# Editing a nanobody against a Legionella STAS-like domain protein

The target is a STAS-like domain-containing protein from Legionella.

Target sequence, possibly a single domain of the protein: MTSFKINLKDMIASEPSRASAVNIRKEILNLLKVYDTVQLDLKNVNFTPSVADEIIGVLATELGAVIFKQKIHLINVSESQKALMSHVVARRLINSEKSFHKL

Starting nanobody, numbered sequentially rather than by an antibody scheme: QVQLQESGGGLVQAGGSLRLSCATSTHLSSILFVAWFRQAPGKEREFVAVLDFYEGDTDYANSVKNRFTISRDNAKNTVYLQMNSLKPEDTAVYYCAANDADLDLILNGVFTNWGQGTQVTVSS

In silico complex, binder last:
């Protein structure tokens, strides 16, 4: 099992625009073509809700809940980040179902 | 762990109104979403309404839009479903469901906690 660790603070600081969130997500997906898992280190990252959604929320939709859980590992998560990550993922998974009766 | 209990169901004539309540065992500030679902005999459970506590917005199934309103009372740790202009096809057991801010649980099942249900019967 191979894993790659991303220090997300370094990636966000170097690309402060909204488009940088999309590019970070694409980089994660590219790393998953090579590695079995990606660890996202959230230490000292100050997310806006929109950036958290673009990186993590959309990623959960693109991978689906099962593959996201298997392949994406969030580490060094603060309590406030935990709530935000949970919210953006839950919102995306709720909205991605065409019929909530299959939940 | 959030525990949920529905109340307010009953028998009502078509065109009538009911208000369902979903009492929570914890402060609503620790909850991300509360949703109402319903299940009629022989049918799959279907989504009715959802309240996003983090963003503060709501959404509804098309079949209940403009007739049902989801709301909350933080002082009472309670979420409501106001149901107006009721139709016989609204007859079902109504469930409230919630999640905690726990990503691992959300990835296993979006709504982690469910109530026992309350029967709504709309006579023609």
């Amino acid at each position: 099992m191979t894993s790659f660790k991303i220090n997300l603070k370094d990636m966000i600081a170097s690309e402060p625009s909204r488009a940088s969130a999309v590019n970070i997500r694409k980089e994660i997906l590219n790393l998953l073509k090579v590695y079995d898992t990606v660890q996202l280190d959230l230490k000292n990252v100050n997310f806006t809700p929109s950036v958290a959604d673009e990186i993590i929320g959309v990623l959960a939709t693109e991978l689906g809940a099962v593959i996201f859980k298997q392949k994406i590992h969030l580490i060094n998560v603060s309590e406030s980040q935990k709530a935000l990550m949970s919210h953006v993922v839950a919102r995306r998974l709720i909205n991605s179902e065409k019929s909530f009766h299959k939940l | 762990q959030v525990q949920l209990q529905e109340s307010g169901g009953g028998l009502v004539q078509a065109g009538g109104s009911l208000r369902l309540s979903c009492a929570t065992s914890t402060h609503l500030s620790s909850i991300l979403f509360v949703a109402w679902f319903r299940q009629a005999p022989g049918k799959e459970r279907e989504f009715v309404a959802v309240l996003d506590f983090y963003e503060g917005d709501t959404d509804y199934a098309n079949s209940v839009k403009n007739r049902f309103t989801i709301s909350r009372d933080n002082a009472k740790n309670t979420v409501y479903l106001q149901m107006n202009s009721l139709k016989p096809e609204d007859t079902a057991v109504y469930y409230c469901a919630a999640n905690d801010a726990d990503l691992d649980l959300i990835l296993n099942g979006v709504f982690t906690n469910w109530g026992q249900g309350t029967q709504v019967t709309v006579s023609s």

The structures and the effects of all edits are inferred by computation, not measured.

## CDR1 and CDR3 along the target's helices

Round 1. L32G with V110A: a probable impairment of predicted binding. In CDR1, binder L32 rests against target S86 and H87, whereas glycine only grazes H87. In CDR3, binder V110 lies against target L93 and I94, and alanine keeps I94 alone. A new backbone hydrogen bond from binder A101 to target S86 does not make up the difference. Both edits strip hydrophobic surface from the interface, a likely cost, though their shares cannot be separated. The starting sequence remains the working design.

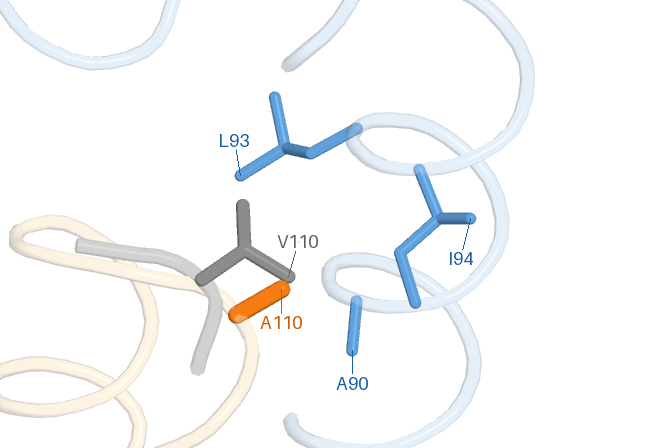
V110A beside target A90, L93 and I94, with the old side chain in gray, the new one in orange and target residues in blue. The close-ups each come from a single predicted structure, whose polar contacts are dashed; the description keeps to bonds found in a majority of the models.

Round 2. The edit is L105K, and the computed verdict is stabilizing for binding. Neither leucine nor lysine at this CDR3 position keeps a lasting contact with the target, so the contacts do not explain the gain. A charged side chain may simply suit a position that the target leaves uncovered. L105K enters the working design.

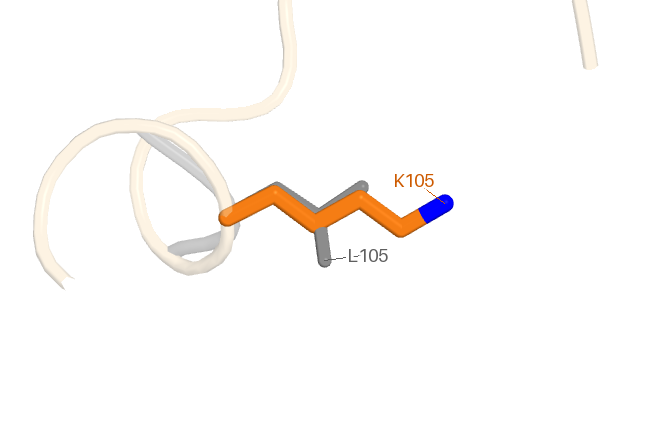
L105K, with no target residue near enough to be drawn.

Round 3. The predicted affinity with A101P roughly equals that of the working design. Alanine in CDR3 sits against target A83, while proline just brushes target S86. Elsewhere, binder W114 picks up a contact with target L103. Proline restricts the backbone and removes its amide hydrogen, which the loop appears to tolerate without benefit. The working design keeps A101.

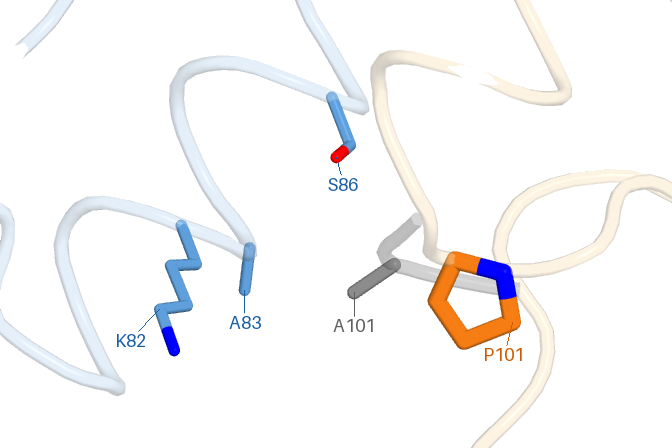
A101P with target K82, A83 and S86.

Round 4. The prediction for N108Y is impaired binding to the target. Binder N108, in CDR3, forms a hydrogen bond with target K69. Tyrosine loses that bond and finds no stable partner, and the binder's framework residue F47 also loses its contact with target K98. The long aromatic side chain probably cannot place its hydroxyl where the compact amide meets the lysine. The edit is dropped.

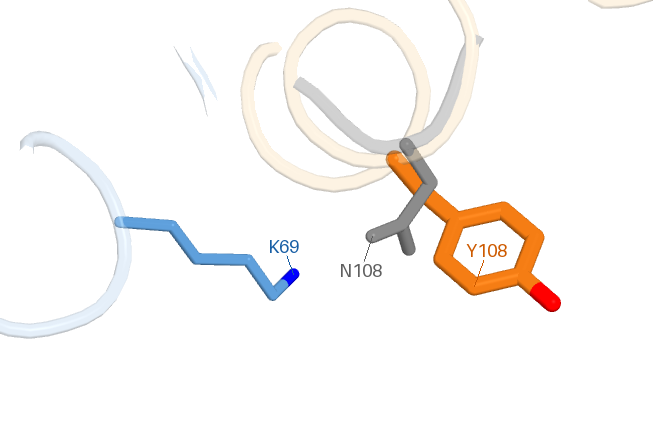
N108Y with target K69.

Round 5. With F33W, the binder is predicted to grip the target far worse. Binder F33, in CDR1, nestles among target H87, A90, R91 and I94, which span successive turns of one helix face. Tryptophan touches the same residues, so the contacts alone do not account for the large loss. One possibility is that the space fits a phenyl ring closely and takes the larger indole only with strain. F33 stays.

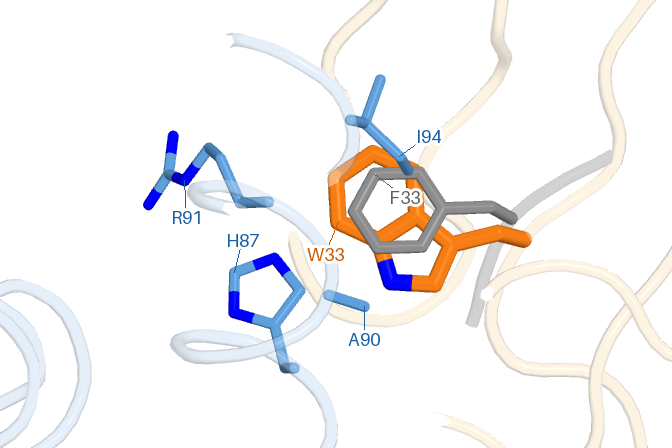
F33W among target H87, A90, R91 and I94.

## Target K69 and the neighboring hydrophobic surface

Round 6. D104E: a probable wash for predicted binding. Aspartate in CDR3 only just reaches target K69, and glutamate, longer by one methylene, settles against it. No salt bridge appears, however, and the closer contact brings no evident advantage. The working design retains D104.

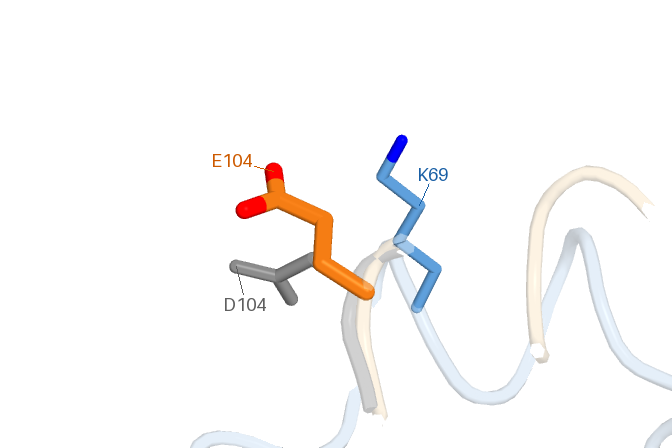
D104E with target K69.

Round 7. The edits are S30K and N108D, and the computed verdict is stabilizing for binding. Binder position 30, in CDR1, has no persistent target contact as either serine or lysine. At binder position 108, the hydrogen bond to target K69 becomes a salt bridge. Aspartate is nearly the same size and shape as asparagine, so it can add a complementary charge at the same reach. That makes it the likelier source of the gain, although this round alone cannot separate the edits. Both are carried forward.

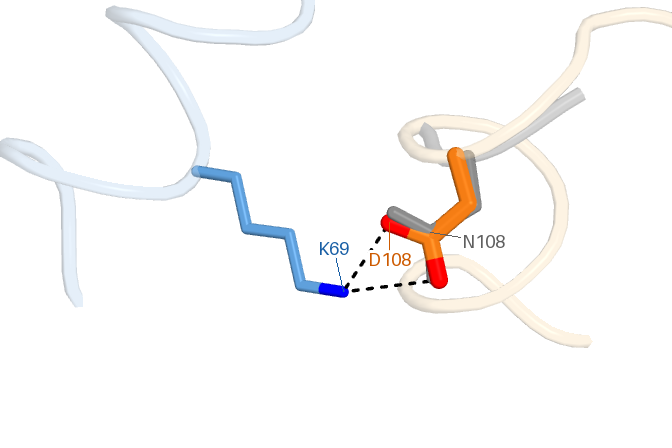
N108D with target K69.

Round 8. The predicted affinity with L107R trails that of the working design by a wide margin. Binder L107, in CDR3, fits against target A65, F68 and K69. Arginine gives up A65 and F68, and although it still touches K69, it brings its positive charge close to the lysine's. Lost hydrophobic packing and charge repulsion plausibly add up. The working design keeps L107.

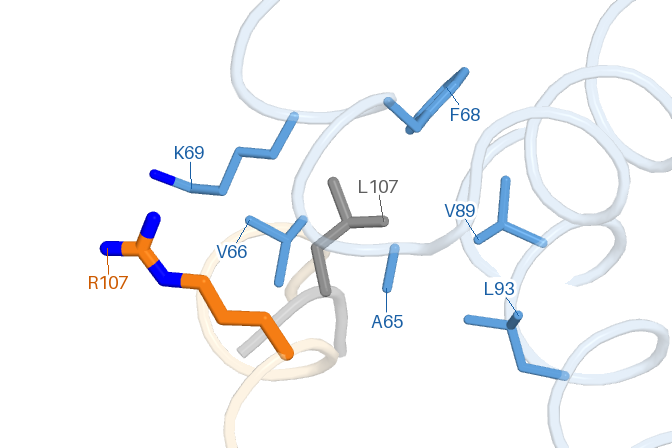
L107R with target A65, V66, F68, K69, V89 and L93.

Round 9. The prediction for A101F with L103F is severely impaired binding. Binder A101 skims target K82, A83 and S86, while F101 presses on A83 and makes a backbone hydrogen bond to S86. Binder L103 has its own backbone hydrogen bond to target S86 and leans on target V89. F103 loses that bond while spreading across target F68, L74, M85, S86 and V89. Touching more of the target evidently need not mean a better fit. The added rings may push CDR3 out of its preferred position, but neither can be blamed alone. Both edits are dropped.

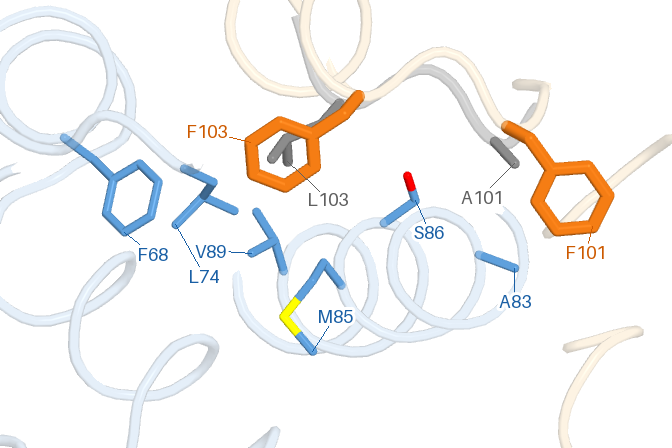
L103F and A101F with target F68, L74, A83, M85, S86 and V89.

Round 10. With V34M and L107F, the binder is expected to hold the target far less well. Binder position 34, in CDR1, makes no sustained target contact before or after. At binder position 107, phenylalanine keeps target A65 and F68 but trades K69 for V89. The flat ring may fit this patch less well than branched leucine, or methionine may disturb the nanobody's own packing beside F33. The paired edits leave that open, and neither is kept.

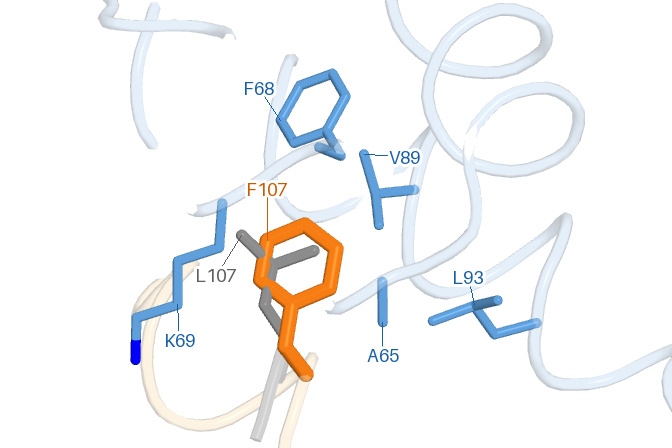
L107F with target A65, F68, K69, V89 and L93.

## Polar contacts of CDR2 and CDR3

Round 11. Y54N: probably no real change in predicted binding. In CDR2, binder Y54 lies against target L84 and H87. Asparagine retains only H87, and the neighboring binder E55 loses its own contact with that histidine. These lost contacts seem to contribute little, since they go with no clear penalty. The working design keeps Y54.

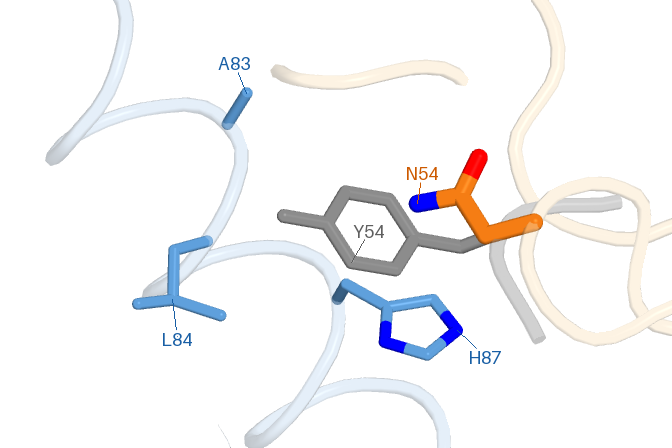
Y54N with target A83, L84 and H87.

Round 12. The edit is D108N, and the computed verdict is destabilizing for binding. The salt bridge to target K69 reverts to a hydrogen bond. Because binder K30 stays in place, this round isolates position 108 and shows that aspartate is favored over asparagine in its own right, most likely for its charge. Whether S30K also helps remains unknown. D108 stays.

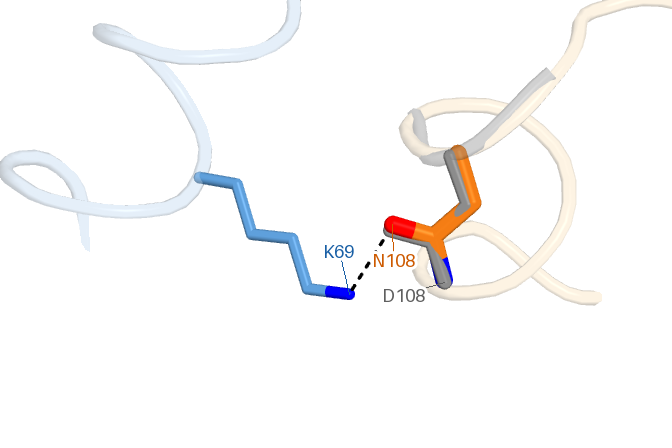
D108N with target K69.

Round 13. The modelled affinity with E55Y and D108R falls short of the working design's. Binder E55 touches target H87, and tyrosine extends that contact to target P49 and R91, while binder Y54 shifts from target L84 to P49. At binder position 108, arginine replaces the salt bridge with a positive charge near target K69. Repulsion there would agree with the earlier edits at this position, but the effect of E55Y, helpful or harmful, cannot be read separately. Neither edit is carried forward.

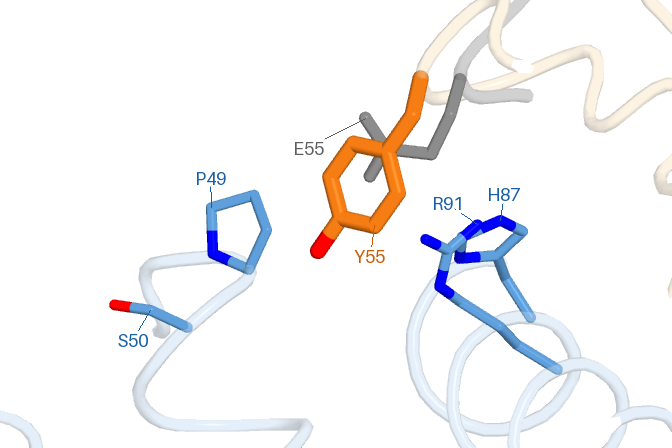
E55Y with target P49, S50, H87 and R91.

## The binder loops around target S86 and H87

Round 14. The prediction for I106L is greatly impaired binding. Both isoleucine and leucine at this CDR3 position sit against target S86 and A90, and binder A101 even gains a backbone hydrogen bond to S86. The contacts therefore offer no explanation. Isoleucine branches next to the backbone and leucine one carbon farther out, so the result may reflect a need for a precise shape against the helix or within the loop. I106 stays.

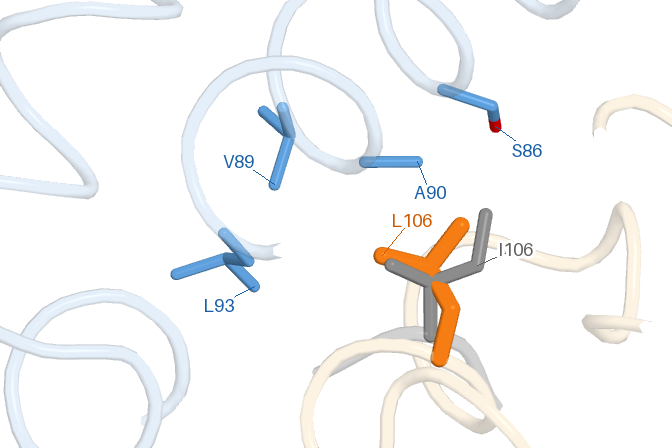
I106L with target S86, V89, A90 and L93.

Round 15. With L103G, the binder's predicted grip on the target is far weaker. Binder L103 normally combines packing against target V89 with a backbone hydrogen bond to target S86. The glycine variant cannot be placed reliably on the target, so its contacts are unknown. Removing the side chain and freeing the backbone may deprive CDR3 of an anchor. The working design keeps its leucine.

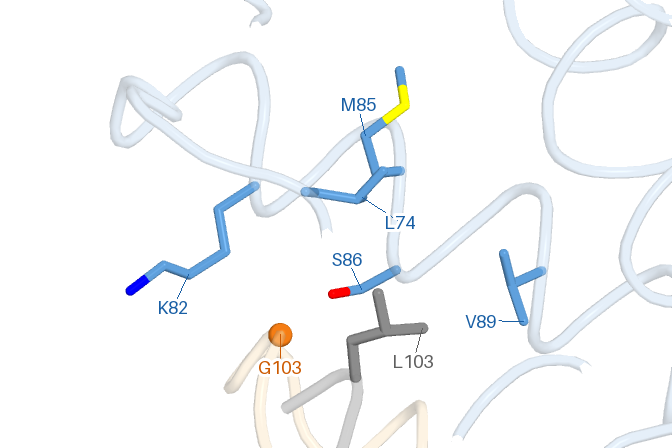
L103G with target L74, K82, M85, S86 and V89.

Round 16. Y54S: a probable wash in the prediction. Serine gives up the tyrosine's contact with target L84 but stays against target H87 and forms a hydrogen bond with it. As with asparagine in round 11, a small polar residue does about as well as the ring, which suggests that aromatic bulk is unnecessary here. The working design is unchanged.

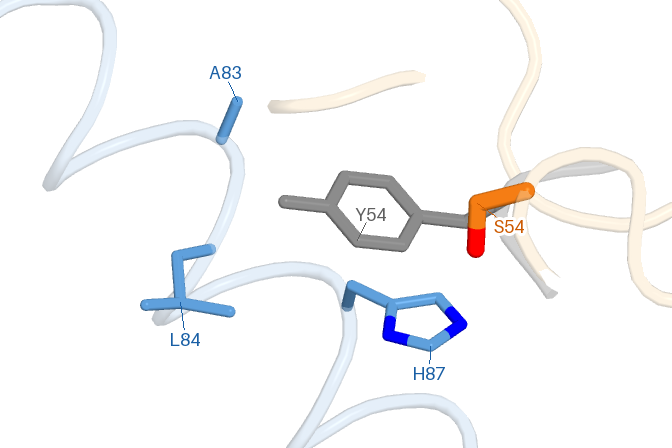
Y54S with target A83, L84 and H87.

Round 17. The edit is D100T, and the computed verdict is stabilizing for binding. Neither residue at this CDR3 position engages the target consistently, so no direct contact accounts for the gain. Threonine removes a negative charge and adds a branch near the backbone, either of which might favor the loop's bound shape. D100T joins the working design.

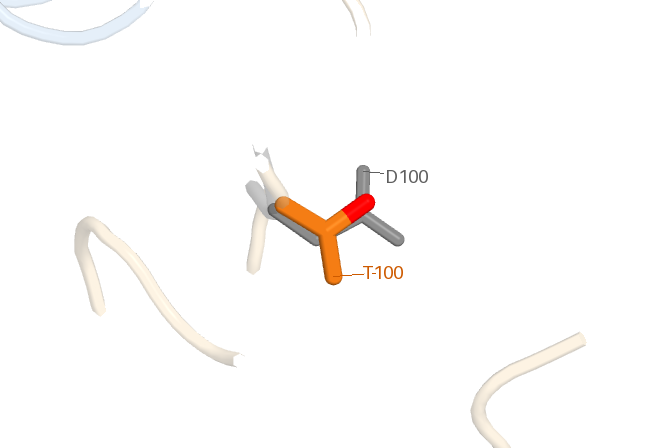
D100T, with no target residue close enough to be shown.

## The whole interface

The best design overall carries S30K, D100T, L105K and N108D. It is predicted to bind far better than the starting nanobody, and its interface is modelled with confidence.

Final sequence: QVQLQESGGGLVQAGGSLRLSCATSTHLSKILFVAWFRQAPGKEREFVAVLDFYEGDTDYANSVKNRFTISRDNAKNTVYLQMNSLKPEDTAVYYCAANTADLDKILDGVFTNWGQGTQVTVSS

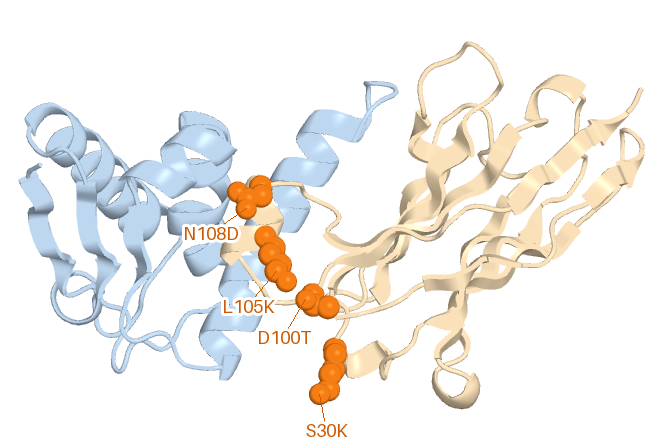
The final complex, with the target in pale blue, the binder in pale orange and the side chains that differ from the start as orange spheres.

The predictions favor a binder that lays closely fitted hydrophobic side chains along the target helix from S86 to I94 and on the adjacent patch at A65 and F68. On the binder, that means phenylalanine at 33, isoleucine at 106 and leucine at 103 and 107, with the backbone at 103 hydrogen bonded to target S86. Binder L32 and V110 extend this surface, and shrinking them together is unfavorable.

Around that core, the predictions favor acidic residues facing the target's basic ones. The clearest case is binder D108 against target K69. In the final model, binder D52 and D57 also pair with target R91, and binder D59 with target K98, though no edit tests them. Also untested are the aromatic contacts of binder F37 and F47 with target L103, and of binder F111 with target I94. Binder position 54 accepts small polar residues, and away from direct contact, threonine at 100 and lysine at 105 are preferred to the starting residues.

The changes to avoid, by these predictions, are placing positive charge near target K69, removing the side chain of binder L103, and enlarging or reshaping the hydrophobic core. There, even edits as conservative as F33W and I106L carry a large predicted cost.